# Substitutions in a nanobody against a cupin domain protein

The target was an (S)-ureidoglycine aminohydrolase cupin domain-containing protein.

Target sequence (possibly a single domain): MVKFDKKKPTQEELTKLGVKEWGTWTKEVSEFPWEYDSKETFYVLEGEAEIASEGETISFGPGDLVTCYSGLKCTWNVKKPIKKHYRFGD

Starting nanobody, numbered sequentially: QVQLVESGGGLVQPGGSLRLSCVDSRSLDNLLIANWYRQAPGKERELVAALYKFGYTEYADSVKGRFTISRDNAKNTVYLQMRDLKPEDTAVYYCNLHDAYSVGESPWGQGTQVTVSS

Backbone model:
Amino acid sequence: MVKFDKKKPTQEELTKLGVKEWGTWTKEVSEFPWEYDSKETFYVLEGEAEIASEGETISFGPGDLVTCYSGLKCTWNVKKPIKKHYRFGD
Amino acid sequence: QVQLVESGGGLVQPGGSLRLSCVDSRSLDNLLIANWYRQAPGKERELVAALYKFGYTEYADSVKGRFTISRDNAKNTVYLQMRDLKPEDTAVYYCNLHDAYSVGESPWGQGTQVTVSS
Repeated sequence: MVKFDKKKPTQEELTKLGVKEWGTWTKEVSEFPWEYDSKETFYVLEGEAEIASEGETISFGPGDLVTCYSGLKCTWNVKKPIKKHYRFGD
Repeated sequence: QVQLVESGGGLVQPGGSLRLSCVDSRSLDNLLIANWYRQAPGKERELVAALYKFGYTEYADSVKGRFTISRDNAKNTVYLQMRDLKPEDTAVYYCNLHDAYSVGESPWGQGTQVTVSS
């Protein structure tokens, strides 16, 4: 089962998704557990973080478009203060 | 429009208690994370407490054991219960709530002043 994935989107893709109109979240250096009961898609503007689940880790930073699927139980590890646009659902 | 109002601040003596309230026009049912920040004059804003949707809590080391974050969904209110207050807790306190379906930047209210002085 795919838990999460990451890509470097084109400007055209970002525009089609409407990323600039999504919510915005910031978080300082920290570590916290999270459970996804719905899909999140987010685009990182600043910072650096990791998500770890069941021995698998994904790292991401500015310019990454990341999807975390429903059912993912994980730990977020914010390495550098992060800023992202985010959307839940779909 | 989202409206977020902090209240409950005031002047107290060292060792005193206050409960801060943060009222949001939205239902708290879709709340992801509730935060309390504070900013003292000449200092950067710092995270004081966070409450995550699944019950996980986070506290600054300086307030652990003295402050408790909680919420009341029926009143659309997030609380910060502060006990054993110290002069170094003097600051303007701000709440910041992240909702699953928010658009744009999360607004900041005017905050509520807490002053701890003998």

All structures and effects on binding were computed, and none was tested experimentally.

## Trial 1: p.Ala100Arg

Ala100, in the binder's CDR3, rested against target Phe88. Arginine was predicted to be harmless but no improvement, so the starting sequence remained the working design. Arg100 kept that contact and added a salt bridge to target Asp37 and a hydrogen bond to Ser38. The cost of desolvating and ordering a long side chain may have cancelled these gains.

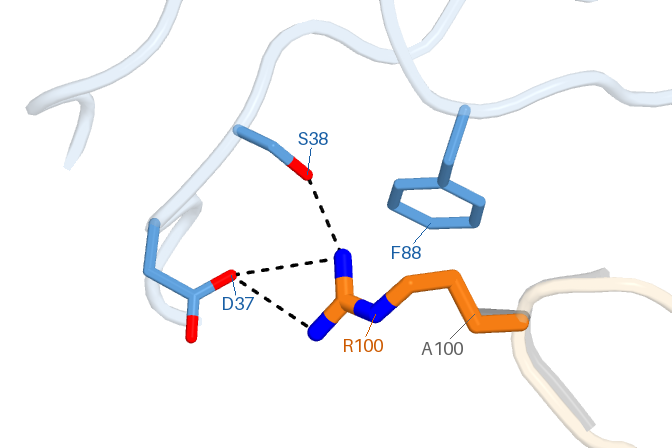
p.Ala100Arg, with the old side chain in gray, the new one in orange, and target Asp37, Ser38 and Phe88 in blue. Throughout, dashed lines are the polar contacts of just the one model drawn; a bond that most other predictions lack is treated as absent in the text.

## Trial 2: p.Leu32Trp

Tryptophan replaced CDR1 Leu32, which lay against target Trp34 and Phe88. The substitution was predicted to be severely damaging. No reliable binding pose emerged, possibly because the indole was too bulky to fit beside those rings.

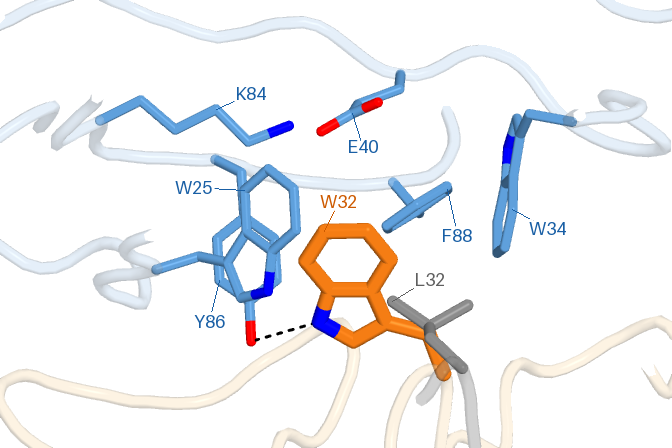
p.Leu32Trp among target residues including Trp25, Trp34, Tyr86 and Phe88.

## Trial 3: p.Val103Thr

Val103 in CDR3 only grazed target Glu21, Trp22 and Gly23. Threonine was predicted to be helpful and entered the working design. Its contacts remained marginal, while binder His98 gained packing and a hydrogen bond with target Tyr86. A polar side chain may suit this lightly engaged position, although the local contacts did not explain the gain.

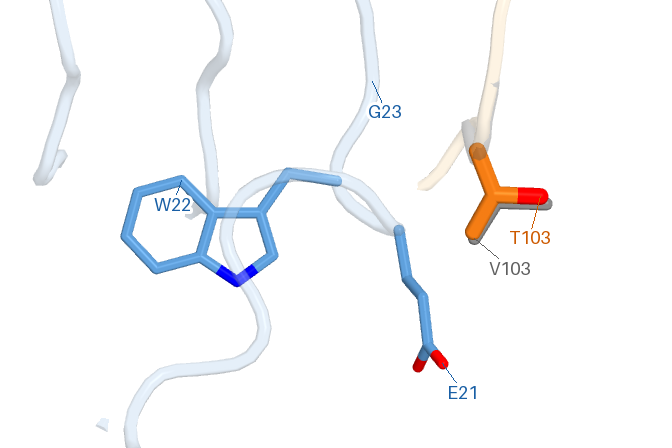
p.Val103Thr beside target Glu21, Trp22 and Gly23.

## Trial 4: p.Tyr52Asp

In CDR2, Tyr52 hydrogen-bonded to target Lys27 and pressed against Phe32 and Trp34. Aspartate here was predicted to be very harmful, and the complex could not be modeled with confidence. A short carboxylate was probably a poor replacement for a ring covering aromatic surface.

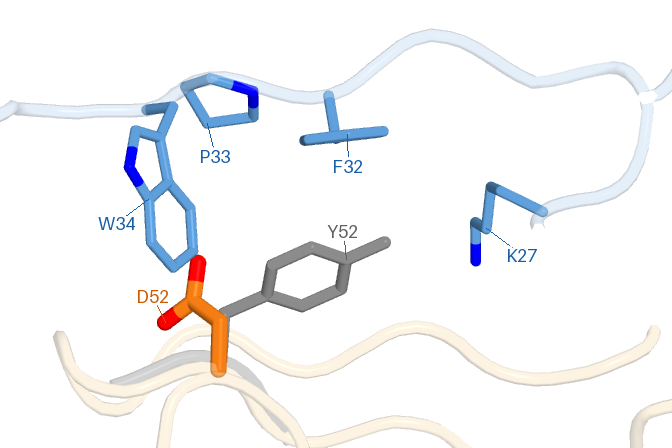
p.Tyr52Asp overlaid on the earlier pose, with target Lys27, Phe32, Pro33 and Trp34.

## Trial 5: p.His98Asp + p.Ala100Glu

Two CDR3 residues became acidic. His98 had touched target Trp25 and Tyr86, hydrogen-bonding to the latter, and Ala100 had touched Phe88. The pair was predicted to be advantageous and was carried forward.

Asp98 both contacted and hydrogen-bonded to target Trp25, while Glu100 stayed against target Phe88 and bonded to Ser38. Target Glu28 lost its contacts with binder framework residues Tyr37 and Leu47, but also no longer lay near the like charge of binder Glu58. The new bonds or reduced repulsion may have contributed, and neither substitution could be credited alone.

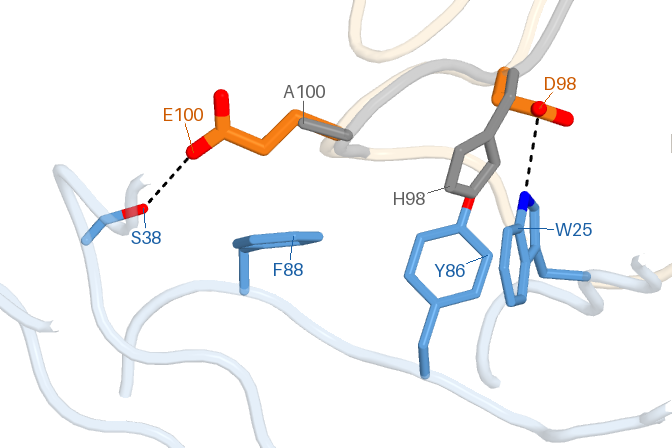
p.His98Asp + p.Ala100Glu with target Trp25, Ser38, Tyr86 and Phe88.

## Trial 6: p.Leu32Lys

Binder Leu32, next to target Trp34 and Phe88, became lysine. The predicted effect was highly damaging, with no dependable pose. Burying a charged amine in this largely nonpolar spot was probably costly.

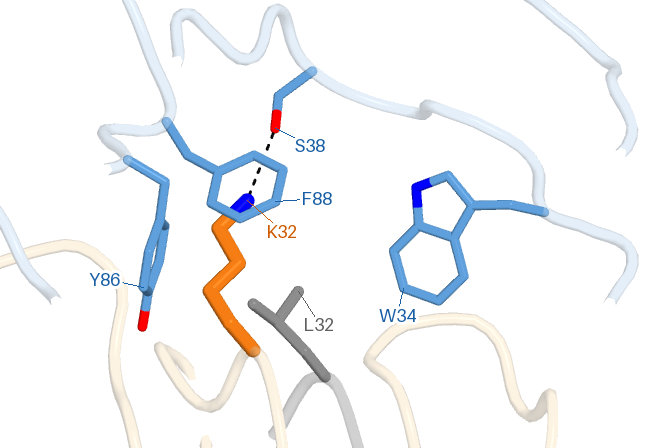
p.Leu32Lys near target Trp34, Ser38, Tyr86 and Phe88.

## Trial 7: p.Tyr52Gln + p.Tyr56Leu

This trial changed two CDR2 tyrosines: Tyr52, which engaged target Lys27, Phe32 and Trp34, and Tyr56, which covered target Phe32 and Pro33. Together the substitutions were predicted to be very harmful, leaving the binder's placement uncertain. Losing both rings likely removed broad packing surfaces, though their separate effects were unresolved.

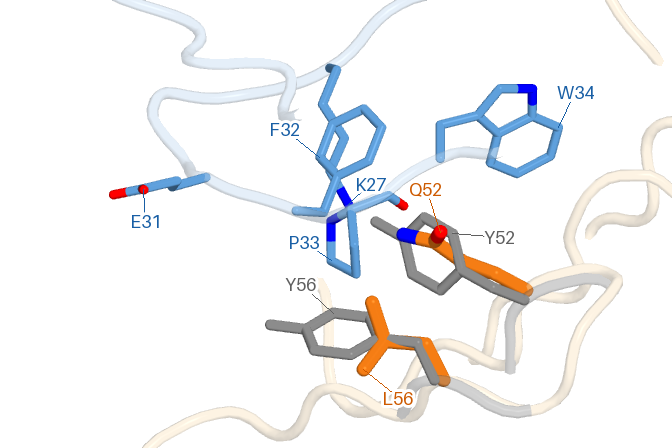
p.Tyr52Gln + p.Tyr56Leu overlaid on the earlier pose, with target Lys27 and Glu31 through Trp34.

## Trial 8: p.Leu32Asp + p.Glu100Tyr

Before this change, binder Leu32 contacted target Trp34 and Phe88, and binder Glu100 met target Ser38 and Phe88. The combination was predicted to be severely damaging and gave no trustworthy pose. A charge at position 32 was a plausible cause, as with lysine, but Tyr100 could also have contributed.

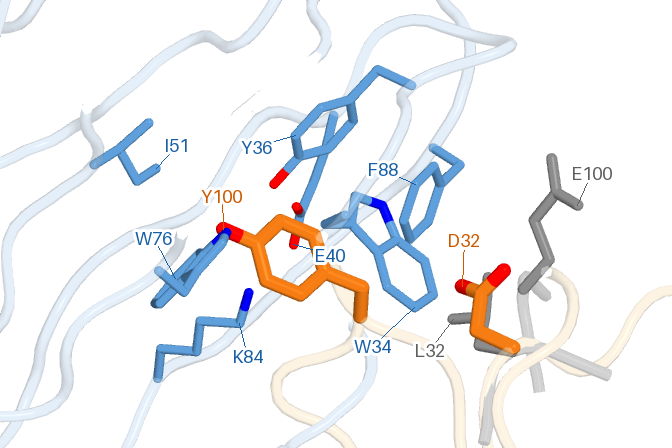
p.Leu32Asp + p.Glu100Tyr overlaid on the earlier pose, with target residues including Trp34, Tyr36 and Phe88.

## Trial 9: p.Gly104Asp

Gly104 in CDR3 formed backbone-to-backbone hydrogen bonds with target Trp22 and Thr24. Introducing aspartate was predicted to be highly harmful. Asp104 made no stable target contact, and both the backbone bond from binder Ser102 to target Gly23 and the salt bridge from binder Glu105 to target Lys83 disappeared. Close pairing of the backbones probably depended on glycine's small size or conformational freedom.

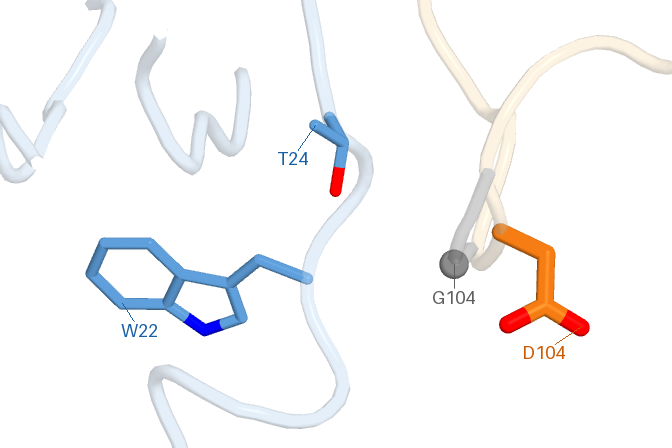
p.Gly104Asp beside target Trp22 and Thr24.

## Trial 10: p.Tyr56Glu

Glutamate took the place of binder Tyr56, whose ring lay on target Phe32 and Pro33. This was predicted to be very damaging. The model settled on no convincing pose, suggesting that a flexible, charged side chain could not replace ring packing on this nonpolar patch.

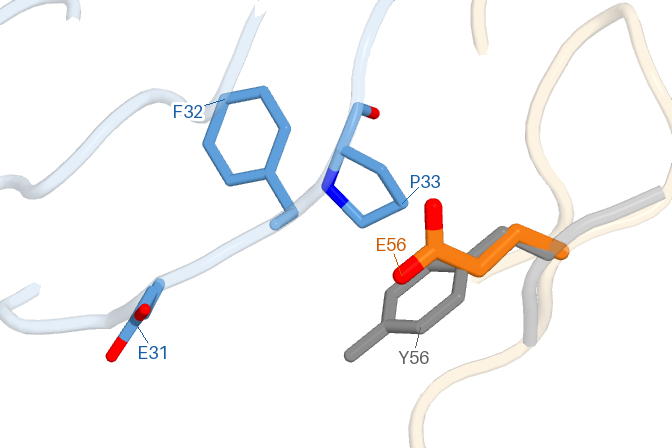
p.Tyr56Glu overlaid on the earlier pose, with target Glu31, Phe32 and Pro33.

## Trial 11: p.Tyr52His + p.Asp98Asn

Binder Tyr52 had contacted target Lys27, Phe32 and Trp34, while binder Asp98 had bonded to target Trp25. Replacing them with histidine and asparagine was predicted to be severely harmful, and no reliable complex resulted. A smaller, more polar ring at position 52 may have packed poorly, but the loss of charge at 98 was not tested separately.

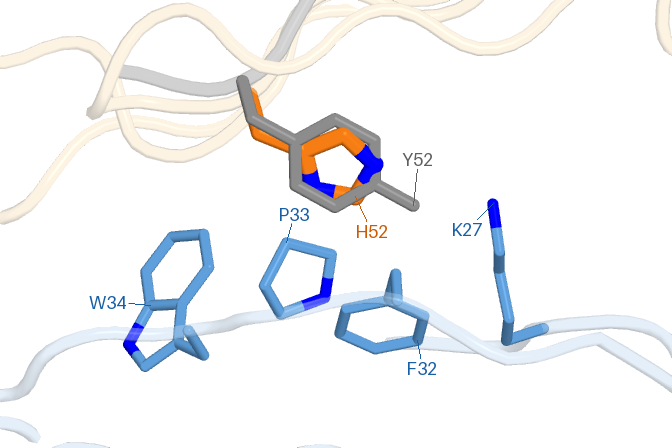
p.Tyr52His overlaid on the earlier pose, with target Lys27, Phe32, Pro33 and Trp34.

## Trial 12: p.Leu32Tyr

Tyrosine was tried at binder Leu32, the neighbor of target Trp34 and Phe88. It was predicted to be highly damaging. Tyr32 still reached both rings, but binder Ile33 lost contact with target Trp34, and binder Glu100 came near the like charge of target Asp37. The larger side chain may have disturbed the surrounding fit.

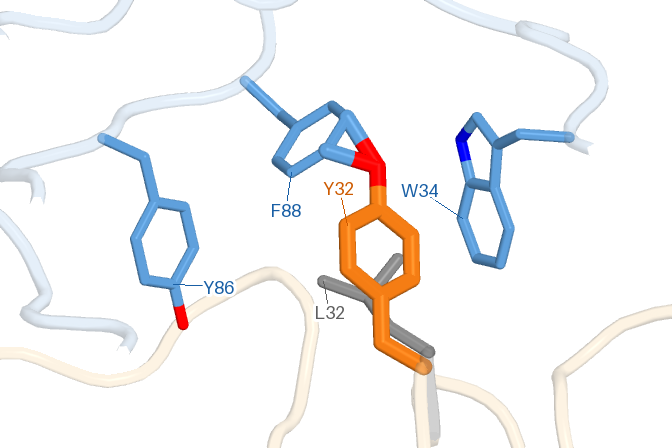
p.Leu32Tyr with target Trp34, Tyr86 and Phe88.

## Trial 13: p.Leu32Ile

Binder Leu32, against target Trp34 and Phe88, was exchanged for its isomer. The exchange was predicted to be very harmful. Ile32 touched both rings and also target Tyr86, yet binder Ile33 lost its packing with target Trp34. Binder Glu100 gave up its bond to target Ser38 and approached Asp37. Shape apparently mattered as well as hydrophobicity, since isoleucine branches closer to the backbone.

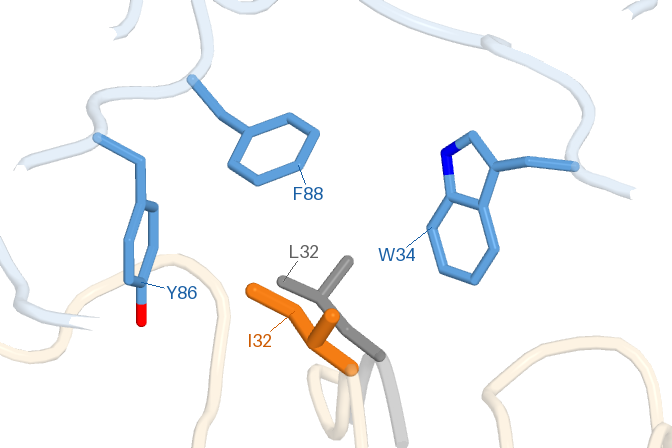
p.Leu32Ile with target Trp34, Tyr86 and Phe88.

## Trial 14: p.Asp98Leu + p.Asp99Thr

In CDR3, Asp98 touched and hydrogen-bonded to target Trp25, and the Asp99 backbone bonded to target Tyr86. The double substitution was predicted to be harmful. Leu98 lay against both target rings without a hydrogen bond, while Thr99 preserved the backbone bond. Binder Glu100 again lost target Ser38 and neared Asp37. The added packing seemingly did not repay the lost polar contacts, though neither substitution was isolated.

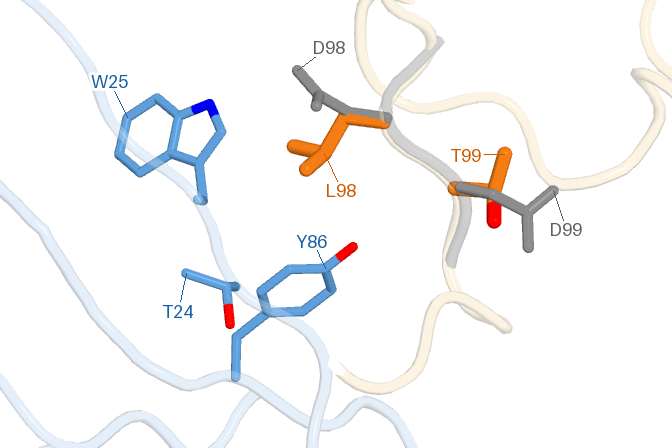
p.Asp98Leu + p.Asp99Thr beside target Thr24, Trp25 and Tyr86.

## Trial 15: p.Ser102Gln

Ser102 in CDR3 paired through its backbone with that of target Gly23. Predicted to be advantageous, glutamine joined the working design. Gln102 kept the pairing and added hydrogen bonds to target Tyr86 and the Thr24 backbone. Its longer reach probably allowed these bonds, which appeared to outweigh the loss of the salt bridge between binder Glu105 and target Lys83.

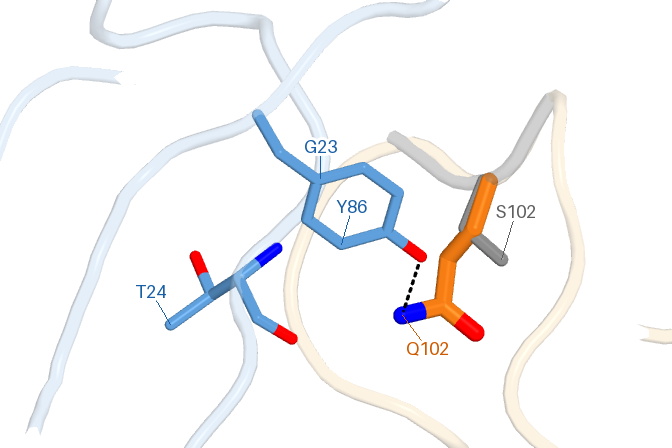
p.Ser102Gln with target Gly23, Thr24 and Tyr86.

## Trial 16: p.Leu32Ile

Isoleucine was tried in the updated working design, where Leu32 touched target Trp34, Tyr86 and Phe88. It was predicted to be damaging here too. Ile32 kept those partners, but binder Ile33 again parted from target Trp34, and binder Glu100 lost target Ser38 and neared Asp37. The repeated pattern suggested that altered branching unsettled neighboring contacts.

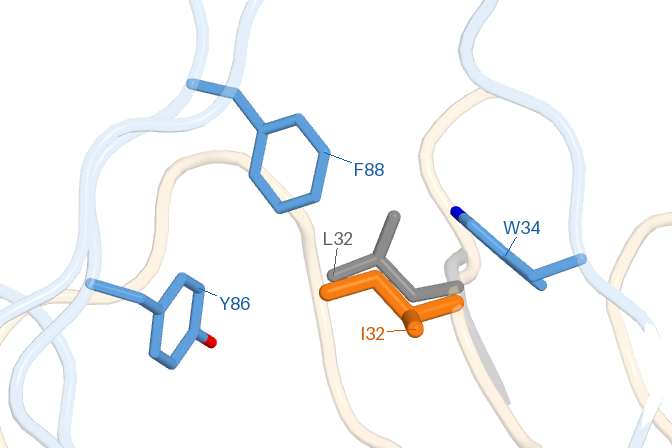
p.Leu32Ile beside target Trp34, Tyr86 and Phe88.

## Trial 17: p.Tyr52Trp

Binder Tyr52, bonded to target Lys27 and resting on Phe32 and Trp34, became tryptophan. The predicted effect was harmful. Trp52 preserved the aromatic packing but not the hydrogen bond. Binder Gln102 gained packing with target Tyr86, while binder Glu100 lost target Ser38 and approached Asp37. A large ring seemed to fill only part of tyrosine's role, lacking its hydroxyl.

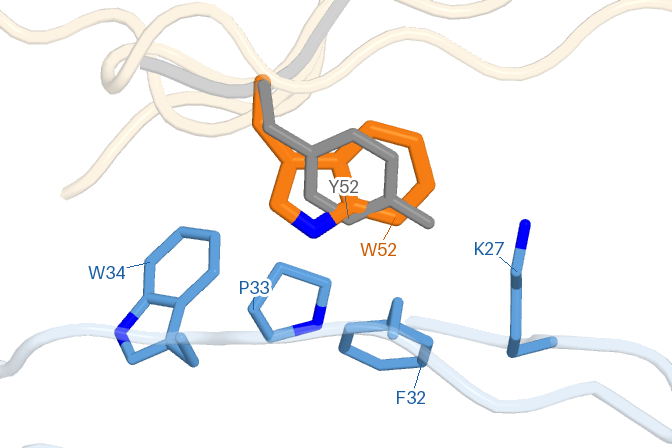
p.Tyr52Trp with target Lys27, Phe32, Pro33 and Trp34.

## Trial 18: p.Phe54Asn

Phe54 in CDR2 leaned on target Trp34 and Glu35. Asparagine was predicted to be severely damaging, and the binding pose became uncertain. The small amide probably could not cover the surface that the phenyl ring had occupied.

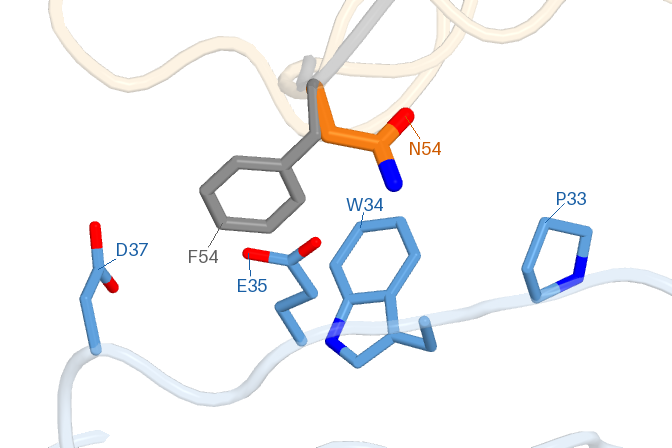
p.Phe54Asn overlaid on the earlier pose, with target Pro33, Trp34, Glu35 and Asp37.

## Final design: p.His98Asp + p.Ala100Glu + p.Ser102Gln + p.Val103Thr

The best design combined the substitutions from trials 3, 5 and 15. It had a confidently modeled interface and was predicted to be far better than the starting nanobody.

Final sequence: QVQLVESGGGLVQPGGSLRLSCVDSRSLDNLLIANWYRQAPGKERELVAALYKFGYTEYADSVKGRFTISRDNAKNTVYLQMRDLKPEDTAVYYCNLDDEYQTGESPWGQGTQVTVSS

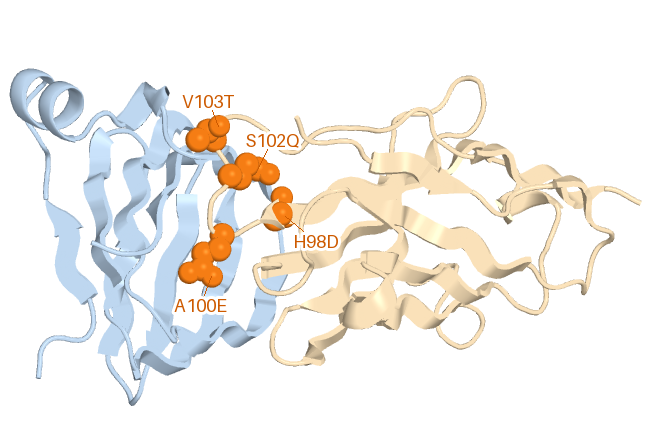
The final complex, with the target in pale blue, the binder in pale orange, and side chains differing from the start as orange spheres.

## What the predictions favored

The predictions favored a closely fitted hydrophobic and aromatic surface over target Phe32, Pro33, Trp34 and Phe88. On the binder, this meant leucine at 32, where every replacement tried fared worse, along with tyrosine at 52 and aromatic rings at 54 and 56. Binder Ile33 added packing, and binder Lys53 and Glu58 formed salt bridges with target Asp37 and Lys27, respectively, but these positions were never varied.

All predicted gains came in CDR3, where polar side chains were favored: Asp98 and Glu100 as a pair, glutamine at 102 to reach target Thr24 and Tyr86, and threonine at 103. Glycine at 104 preserved the backbone pairing with the target.

The predictions argued against charge, extra bulk or altered branching at binder position 32, small or charged replacements for the CDR2 rings, and aspartate at 104. Several poorer variants also brought binder Glu100 near target Asp37, which suggested checking a substitution's effects on its neighbors as well as its own contacts.